Side-chain swaps in a nanobody modelled against shikimate dehydrogenase

This largely helical site on shikimate dehydrogenase (NADP(+)) presents aromatic and leucine side chains alongside several acidic ones. A binder must therefore cover nonpolar surface while leaving nearby charges either solvated or paired. All structures and binding effects described here were computed, and none was tested by experiment.

Target sequence: MDKYGLIGYPLGHSFSIGYFNEKFENEHINAQYINFEIPSIEDFKEVVDANPQLRGLNVTIPYKEQVIPYLDSLSPEAKAIGAVNVIRVTHKGNKTILKGFNSDVIGFTRSIEPLLERHHKKALILGTGGASKAINYGLKSLGLETKFVSRTKRADALTYEEITPEIIHEYNVIINCTPLGMYPNTDVCPTLPYEAMDSHTLLYDLLYNPDETLFMAKGREQGAVVKNGLEMLLLQAFASWEFWEGDEQR

Starting nanobody: EVQLLESGGGEVQPGGSLRLSCAASGFTLEYSIMSWYRQAPGKQREWVSTIFPGDITSYAESVKGRFTISRDNAKNTLYLQMSSLRAEDTAVYYCAKYNGLRPFRLGNQEADYWGQGTLVTVKP

This is the structural model for those sequences.
Amino acid sequence: MDKYGLIGYPLGHSFSIGYFNEKFENEHINAQYINFEIPSIEDFKEVVDANPQLRGLNVTIPYKEQVIPYLDSLSPEAKAIGAVNVIRVTHKGNKTILKGFNSDVIGFTRSIEPLLERHHKKALILGTGGASKAINYGLKSLGLETKFVSRTKRADALTYEEITPEIIHEYNVIINCTPLGMYPNTDVCPTLPYEAMDSHTLLYDLLYNPDETLFMAKGREQGAVVKNGLEMLLLQAFASWEFWEGDEQR
Amino acid sequence: EVQLLESGGGEVQPGGSLRLSCAASGFTLEYSIMSWYRQAPGKQREWVSTIFPGDITSYAESVKGRFTISRDNAKNTLYLQMSSLRAEDTAVYYCAKYNGLRPFRLGNQEADYWGQGTLVTVKP
């Protein structure tokens, strides 16, 4: 029986367990998908060594960057992004080979591209973690200029206090990569001049629970187009499977 | 074999509530993408709501805030709790299962399996 799984900490319920196990059941694939909840990245090697039937992993918070030193190679995209959410595991004799990929960027770009108009040229990325790196890469690959926003002063990032109505009009694609507004804390959202938004504004929230976050609701009230991260979640899972089934030499 | 059996339809007053059930067999409901659809007389079938593994939910704009999709994995049963019902909600309601074998787009996905439907009538 082949084994797949999700690496992260903490792991609550998992979309991926249901999604992949249902796929295996429907397609009569002799495999299972489980959680590998590890409290430290140092436990990663034990996951690989203890599971000789392992064929693939997803990686989530907090390990998308920390896992990279343990891998034998990265796809060009994962290398450029600096974050991994998919690991293909190949067994050749007694050797286990680990290659890292990023399917988050695939899920993101495919989900946002149909919503982009000619006037969408610049984007704000709220947050600076591993997910935001894939978002930045994806937006640039779609031809947009990007600017990070963080709570603290950083090189190459704005603070929330620096975001003016003029910036909102200029950077009219806004991606929430923070956990603000995620269930159960649905009463919060990123601090922005929402009243400056209009029908040219596109708000994309990586969150998908709740279906409409406060971030999205406030933008919709101003006429913005809004999108949550559910389609991105689905598309990245499909792309993960394609990476696990890919030929190593290709 | 996948089977889906809807129940709980009936007549209800405007503003009333009703809970639909879909008894599922032949697959693990907990792992599945499940939807409710509805078809009013003379109309095209329309998407109502979807529940995903991990109990992630999505709703059509016309029902948002009034309908709640849920499931009981121990009973392998999907639910649609309907409240604040309107005449426009009169339809045959279908339980549907999606296999997840290809890219999934919300609201316009062709489901792989369908139940027989249960009629909901909201009185004028």
């Amino acid at each position: 029986m082949d084994k797949y799984g999700l690496i992260g900490y903490p792991l609550g319920h998992s979309f991926s367990i249901g999604y992949f196990n249902e796929k295996f059941e429907n397609e009569h694939i002799n495999a299972q998908y489980i959680n590998f909840e590890i409290p430290s990245i140092e436990d990663f090697k034990e996951v690989v060594d203890a599971n000789p039937q392992l064929r693939g992993l997803n990686v989530t918070i907090p390990y998308k960057e920390q896992v990279i030193p343990y891998l034998d190679s990265l796809s060009p995209e994962a290398k450029a992004i600096g974050a991994v959410n998919v690991i293909r595991v190949t067994h050749k004799g007694n050797k286990t080979i680990l290659k890292g990929f990023n399917s988050d960027v695939i899920g993101f770009t495919r989900s946002i591209e149909p919503l982009l108009e000619r006037h969408h040229k610049k984007a704000l990325i709220l947050g600076t973690g591993g997910a935001s790196k894939a978002i930045n890469y994806g937006l640039k690959s779609l031809g947009l200029e990007t600017k990070f926003v963080s709570r603290t002063k950083r090189a190459d990032a704005l603070t929330y206090e620096e975001i003016t109505p003029e910036i909102i009009h200029e950077y009219n694609v806004i991606i929430n990569c923070t956990p603000l507004g995620m269930y159960p804390n649905t009463d919060v959202c990123p601090t922005l001049p929402y009243e400056a938004m209009d029908s040219h504004t596109l708000l994309y929230d990586l969150l998908y629970n709740p279906d409409e976050t406060l971030f999205m609701a406030k933008g919709r009230e101003q006429g913005a187009v809004v999108k949550n991260g559910l389609e991105m979640l689905l598309l990245q899972a499909f792309a993960s499977w394609e990476f696990w089934e890919g030929d190593e030499q290709r | 074999e996948v089977q889906l059996l809807e129940s709980g339809g009936g007549e209800v007053q405007p503003g009333g509530s009703l809970r639909l059930s879909c008894a599922a067999s032949g697959f693990t409901l907990e792992y599945s993408i499940m939807s409710w659809y509805r078809q009013a007389p003379g109309k095209q079938r329309e998407w109502v709501s979807t529940i995903f593994p991990g109990d992630i939910t999505s709703y059509a704009e016309s029902v948002k805030g009034r309908f709640t999709i849920s499931r009981d994995n121990a009973k392998n049963t999907l639910y649609l709790q309907m409240s604040s019902l309107r005449a426009e909600d009169t339809a045959v309601y279908y339980c549907a299962k999606y296999n997840g074998l290809r890219p999934f787009r919300l609201g316009n996905q062709e489901a792989d399996y369908w139940g027989q439907g249960t009629l909901v009538t909201v009185k004028p």

Residues were numbered sequentially along each chain, without an antibody numbering scheme. Each mutant carried one swap in the nanobody and was compared with the reference, the best design up to that point.

P53L replaced a CDR2 proline that lay against target Phe15 and Gly18. Our model estimated that the swap diminished binding. No reliable pose emerged, though leucine may have been too bulky for the close approach that a helical glycine allows.

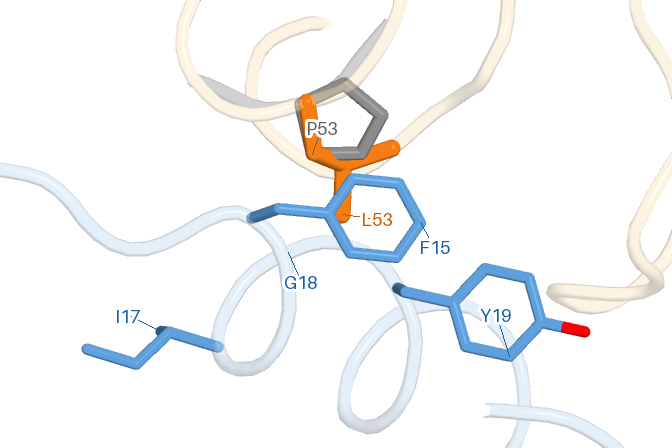
P53L near target Phe15, Ile17, Gly18 and Tyr19, with the old side chain gray, the new one orange and target residues blue. The close-ups each come from a single predicted structure, whose polar contacts are dashed; the text goes by what most predictions agree on, which may be fewer bonds.

S58K altered a CDR2 serine that only grazed target Asp211 and Leu230. Predicted recognition of the target was poorer than in the reference. The mutant could not be placed with confidence, so there was no evidence that lysine paired with the nearby aspartate.

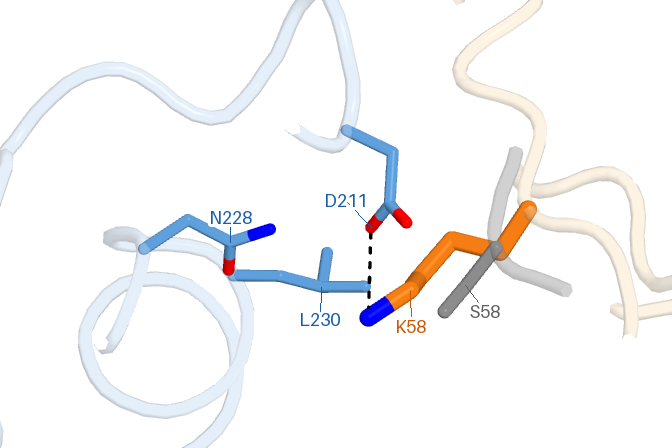
S58K beside target Asp211, Asn228 and Leu230.

S32F put an aromatic ring in place of a CDR1 serine in marginal contact with target Glu22. Its computed affinity trailed that of the reference. The pose was uncertain, but a large nonpolar group plausibly fitted poorly beside a carboxylate.

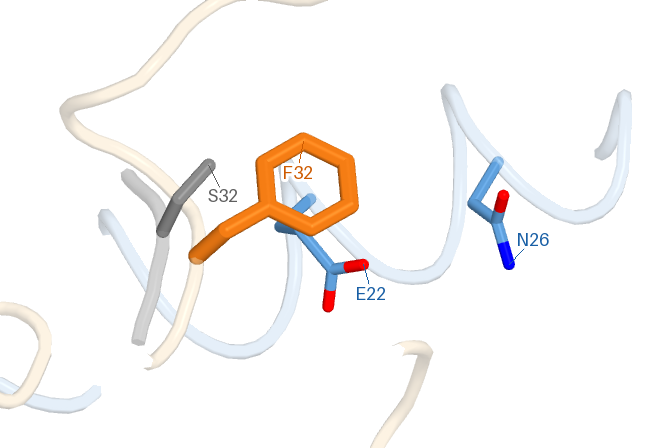
S32F with target Glu22 and Asn26.

I33L exchanged the CDR1 isoleucine resting on target Tyr19 for its isomer. Affinity was predicted to be compromised. No dependable contacts could be assigned; since size and polarity were conserved, the position of the branch may have mattered.

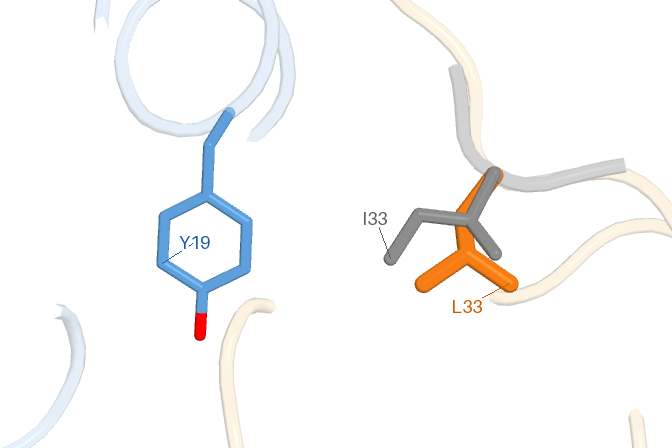
I33L next to target Tyr19.

P103Y replaced the CDR3 proline that leaned on target Phe238. With this swap, the binder was expected to hold the target less firmly. The model settled on no clear arrangement, leaving the loss unexplained and offering no sign of stacking between the rings.

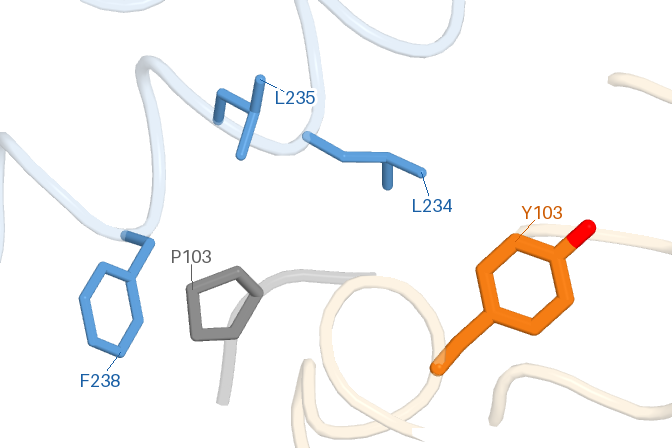
P103Y overlaid on the reference pose, near target Leu234, Leu235 and Phe238.

I56E introduced a charge where a CDR2 isoleucine nestled among target Phe15, Tyr208 and Leu230. Modelled binding went down. Although no trustworthy pose was obtained, stripping water from a carboxylate in such nonpolar surroundings would probably be costly.

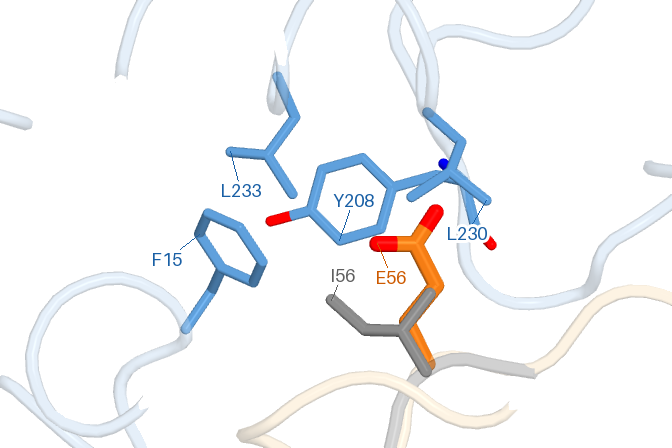
I56E overlaid on the reference pose, among target Phe15, Tyr208, Leu230 and Leu233.

R102F removed a CDR3 arginine that merely brushed target Phe238. The model estimated that this weakened binding. The mutant's placement was doubtful, and the arginine's faint contact did not account for the result.

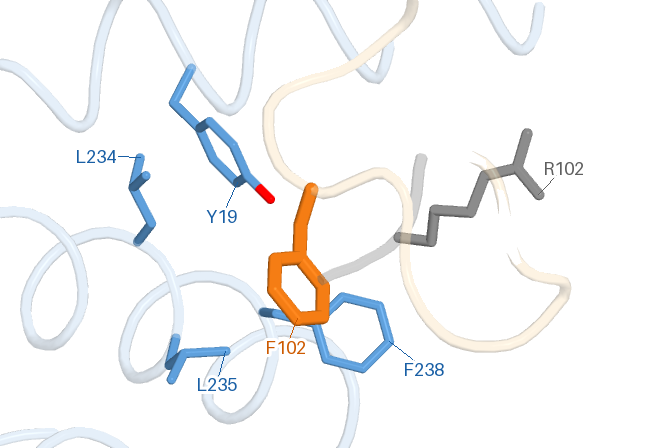
R102F overlaid on the reference pose, with target Tyr19, Leu234, Leu235 and Phe238.

F52M replaced the CDR2 ring that spanned target Phe15, Leu230 and Leu234. In this mutant, computed recognition fell below that of the reference. No binding geometry was well supported; flexible methionine perhaps covered the three residues less effectively than a rigid, flat ring.

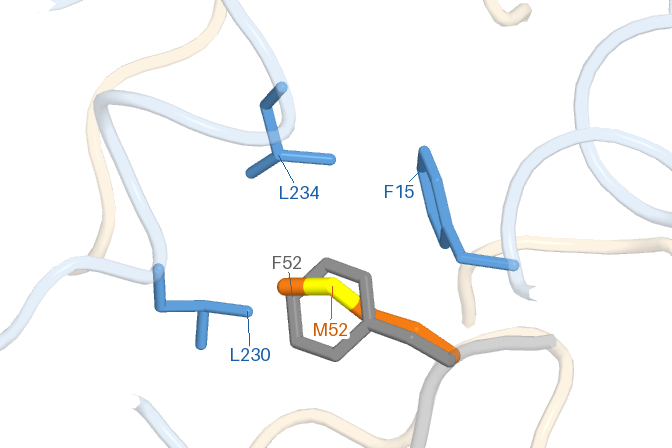
F52M facing target Phe15, Leu230 and Leu234.

Y59K changed a CDR2 tyrosine that lightly touched target Asp211. The predicted affinity lagged behind the reference. The complex was too uncertain to show why, but as at position 58, a neighbouring acid was apparently insufficient to make lysine useful.

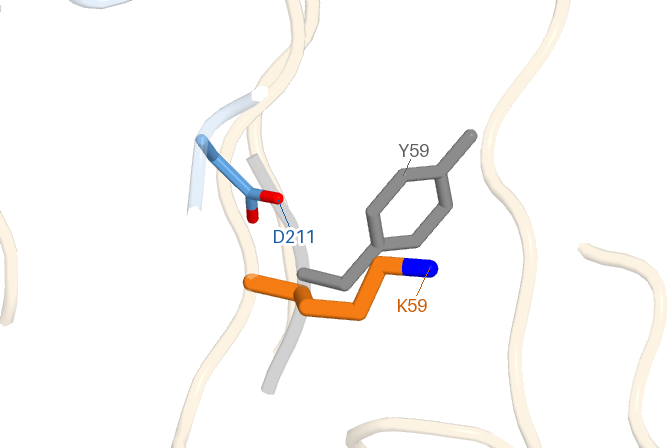
Y59K beside target Asp211.

I56W enlarged the CDR2 side chain seated against target Phe15, Tyr208 and Leu230. Modelled affinity was impaired. The indole's contacts could not be established, and it may have exceeded the available space.

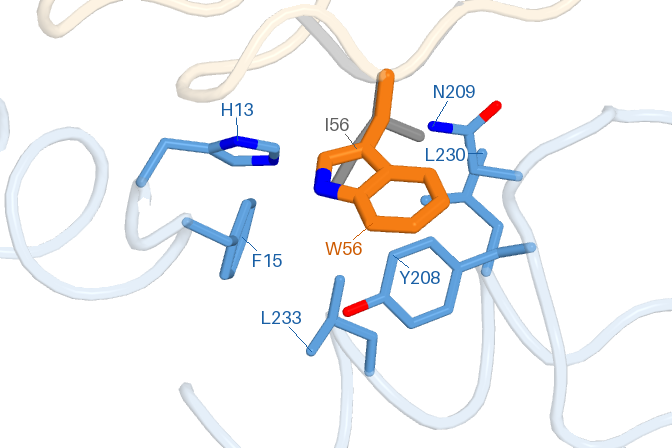
I56W overlaid on the reference pose, with target residues including His13, Phe15, Tyr208 and Leu230.

I56M replaced the same isoleucine, with its three hydrophobic partners, by an unbranched residue of similar size. The binder was predicted to grip the target less firmly. Again the pose was unresolved. Together, the three swaps suggested that this position favored isoleucine's compact, branched shape as well as its nonpolar character.

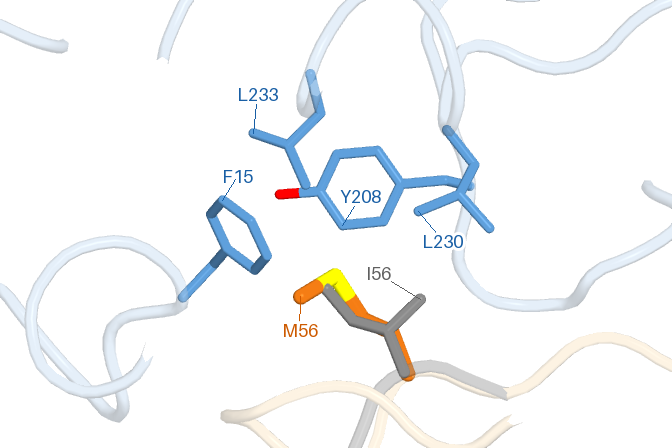
I56M overlaid on the reference pose, among target Phe15, Tyr208, Leu230 and Leu233.

F104S substituted a small polar residue for the CDR3 phenylalanine lying on target Leu234. Predicted binding went up, and this mutant succeeded the starting design as the reference. Ser104 made no persistent target contact, while binder Leu106 gained packing against target Leu235. Removing the ring may have let the loop settle more comfortably.

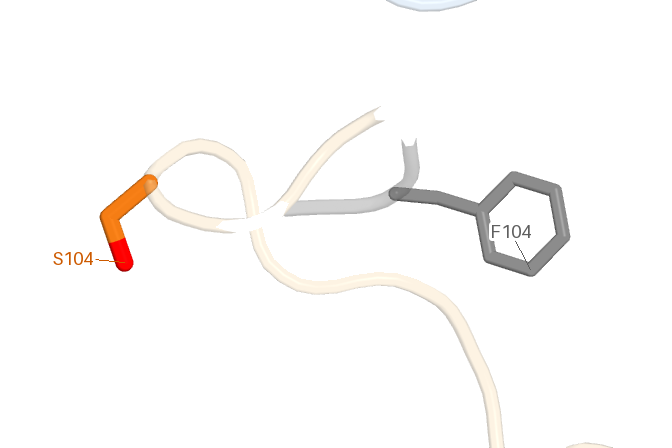
F104S, with no target residue close enough to be drawn.

P103H, added to F104S, replaced the proline resting against target Phe238. Our model estimated that it boosted binding, and it was carried forward. His103 only skimmed Phe238, but binder Ser104 now hydrogen-bonded to target Glu231 and lay against both Glu231 and Leu235, while binder Leu106 lost its Leu235 contact. The benefit thus seemed to arise from loop rearrangement. Removing proline was not necessarily sufficient, since tyrosine had fared worse here, albeit with Phe104 still present.

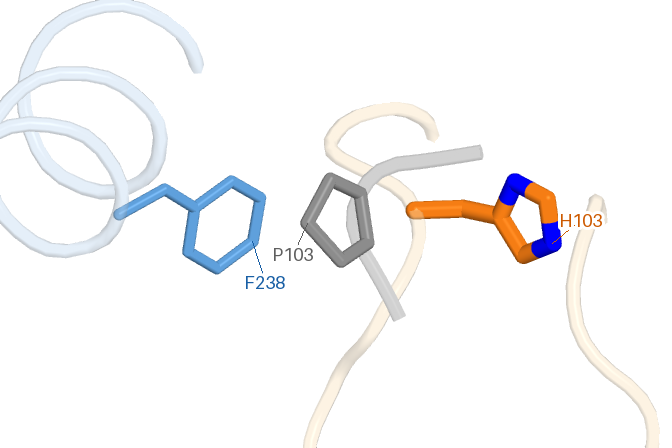
P103H next to target Phe238.

S104F restored phenylalanine in place of the serine that bonded to target Glu231 and touched Leu235. Predicted recognition was far poorer than in the reference. The ring reached target Phe238, but the serine's contacts vanished, and binder Arg105 lost its packing and salt bridge with Glu231, along with its proximity to target Lys227. An aromatic contact apparently could not compensate for this polar network.

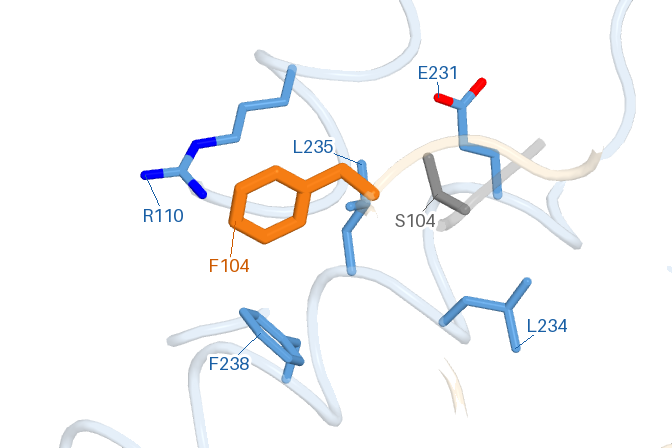
S104F with target Arg110, Glu231, Leu234, Leu235 and Phe238.

R105F removed the CDR3 arginine that lay along target Glu231 and formed a salt bridge with it, close to the like charge of target Lys227. The computed affinity fell far short of the reference. No credible pose remained, suggesting that pairing with the glutamate had outweighed any repulsion from the lysine.

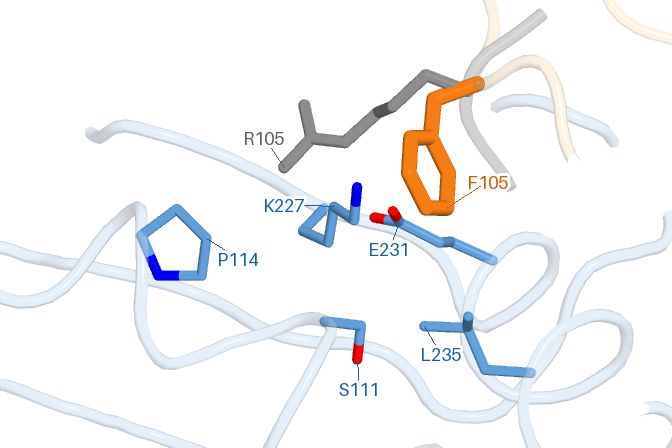
R105F near target residues including Lys227, Glu231 and Leu235.

L101W enlarged a CDR3 leucine that, in the reference, sat against target Leu234 and Phe238. Affinity was predicted to be severely compromised. Tryptophan met target Tyr19 instead, the pose shifted, and binder Ser104 lost its hydrogen bond and packing at target Glu231 and Leu235. The indole was probably too large for the leucine's seat.

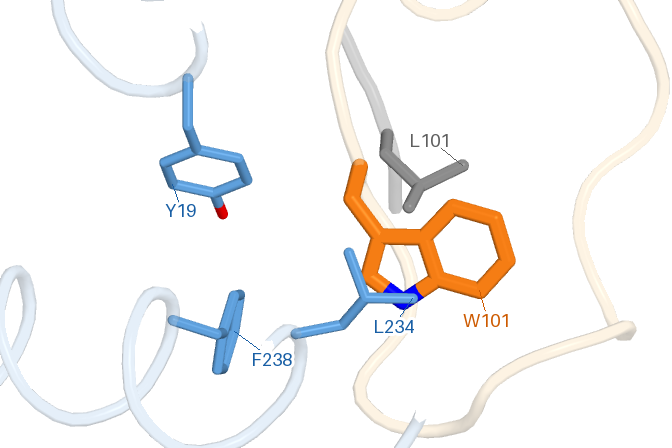
L101W among target Tyr19, Leu234 and Phe238.

Y31R replaced the CDR1 tyrosine that covered target Gly18. With it, the modelled binder held the target more firmly, and the swap was kept. Arg31 preserved the Gly18 contact, lay against target Glu22 and formed salt bridges with Glu22 and Glu25. These glutamates sit about one helical turn apart, so arginine likely suited the site by packing with its stem and reaching both acids with its charged tip.

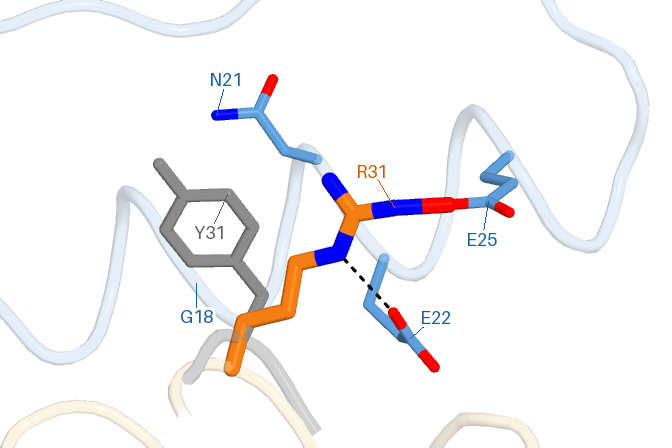
Y31R with target Gly18, Asn21, Glu22 and Glu25.

The best design overall was Y31R/P103H/F104S, which had a confidently modelled interface and was predicted to bind far better than the starting nanobody.

Final sequence: EVQLLESGGGEVQPGGSLRLSCAASGFTLERSIMSWYRQAPGKQREWVSTIFPGDITSYAESVKGRFTISRDNAKNTLYLQMSSLRAEDTAVYYCAKYNGLRHSRLGNQEADYWGQGTLVTVKP

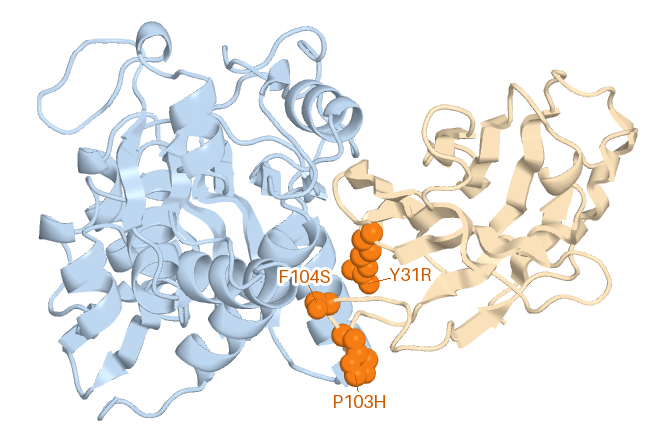
The final complex, with the target pale blue, the binder pale orange and side chains differing from the start as orange spheres.

The predictions favored a binder with closely fitted nonpolar side chains over the target's hydrophobic surface. In the final model, binder Phe52 covered target Leu230 and Leu234, Pro53 met Phe15 and Gly18, Ile56 met Phe15 and Tyr208, and Leu101 rested on Leu234 and Phe238.

Around this patch, they favored cations and hydrogen-bond donors positioned to reach the target's acids: binder Arg31 for Glu22 and Glu25, and a small Ser104 with Arg105 for Glu231, apparently assisted by His103. Binder Tyr59 packed against target Asp211 and made a backbone hydrogen bond to it. Salt bridges from binder Lys97, Lys64 and Glu61 to target Glu22, Asp211 and Arg220, respectively, also appeared, although no swap probed them.

The predictions disfavored reshaping the fitted hydrophobic residues, placing an acid at position 56, and adding lysine at 58 or 59. They also disfavored every phenylalanine, tyrosine or tryptophan introduced, most strongly at CDR3 positions 101, 104 and 105, where each swap cost a polar link to target Glu231.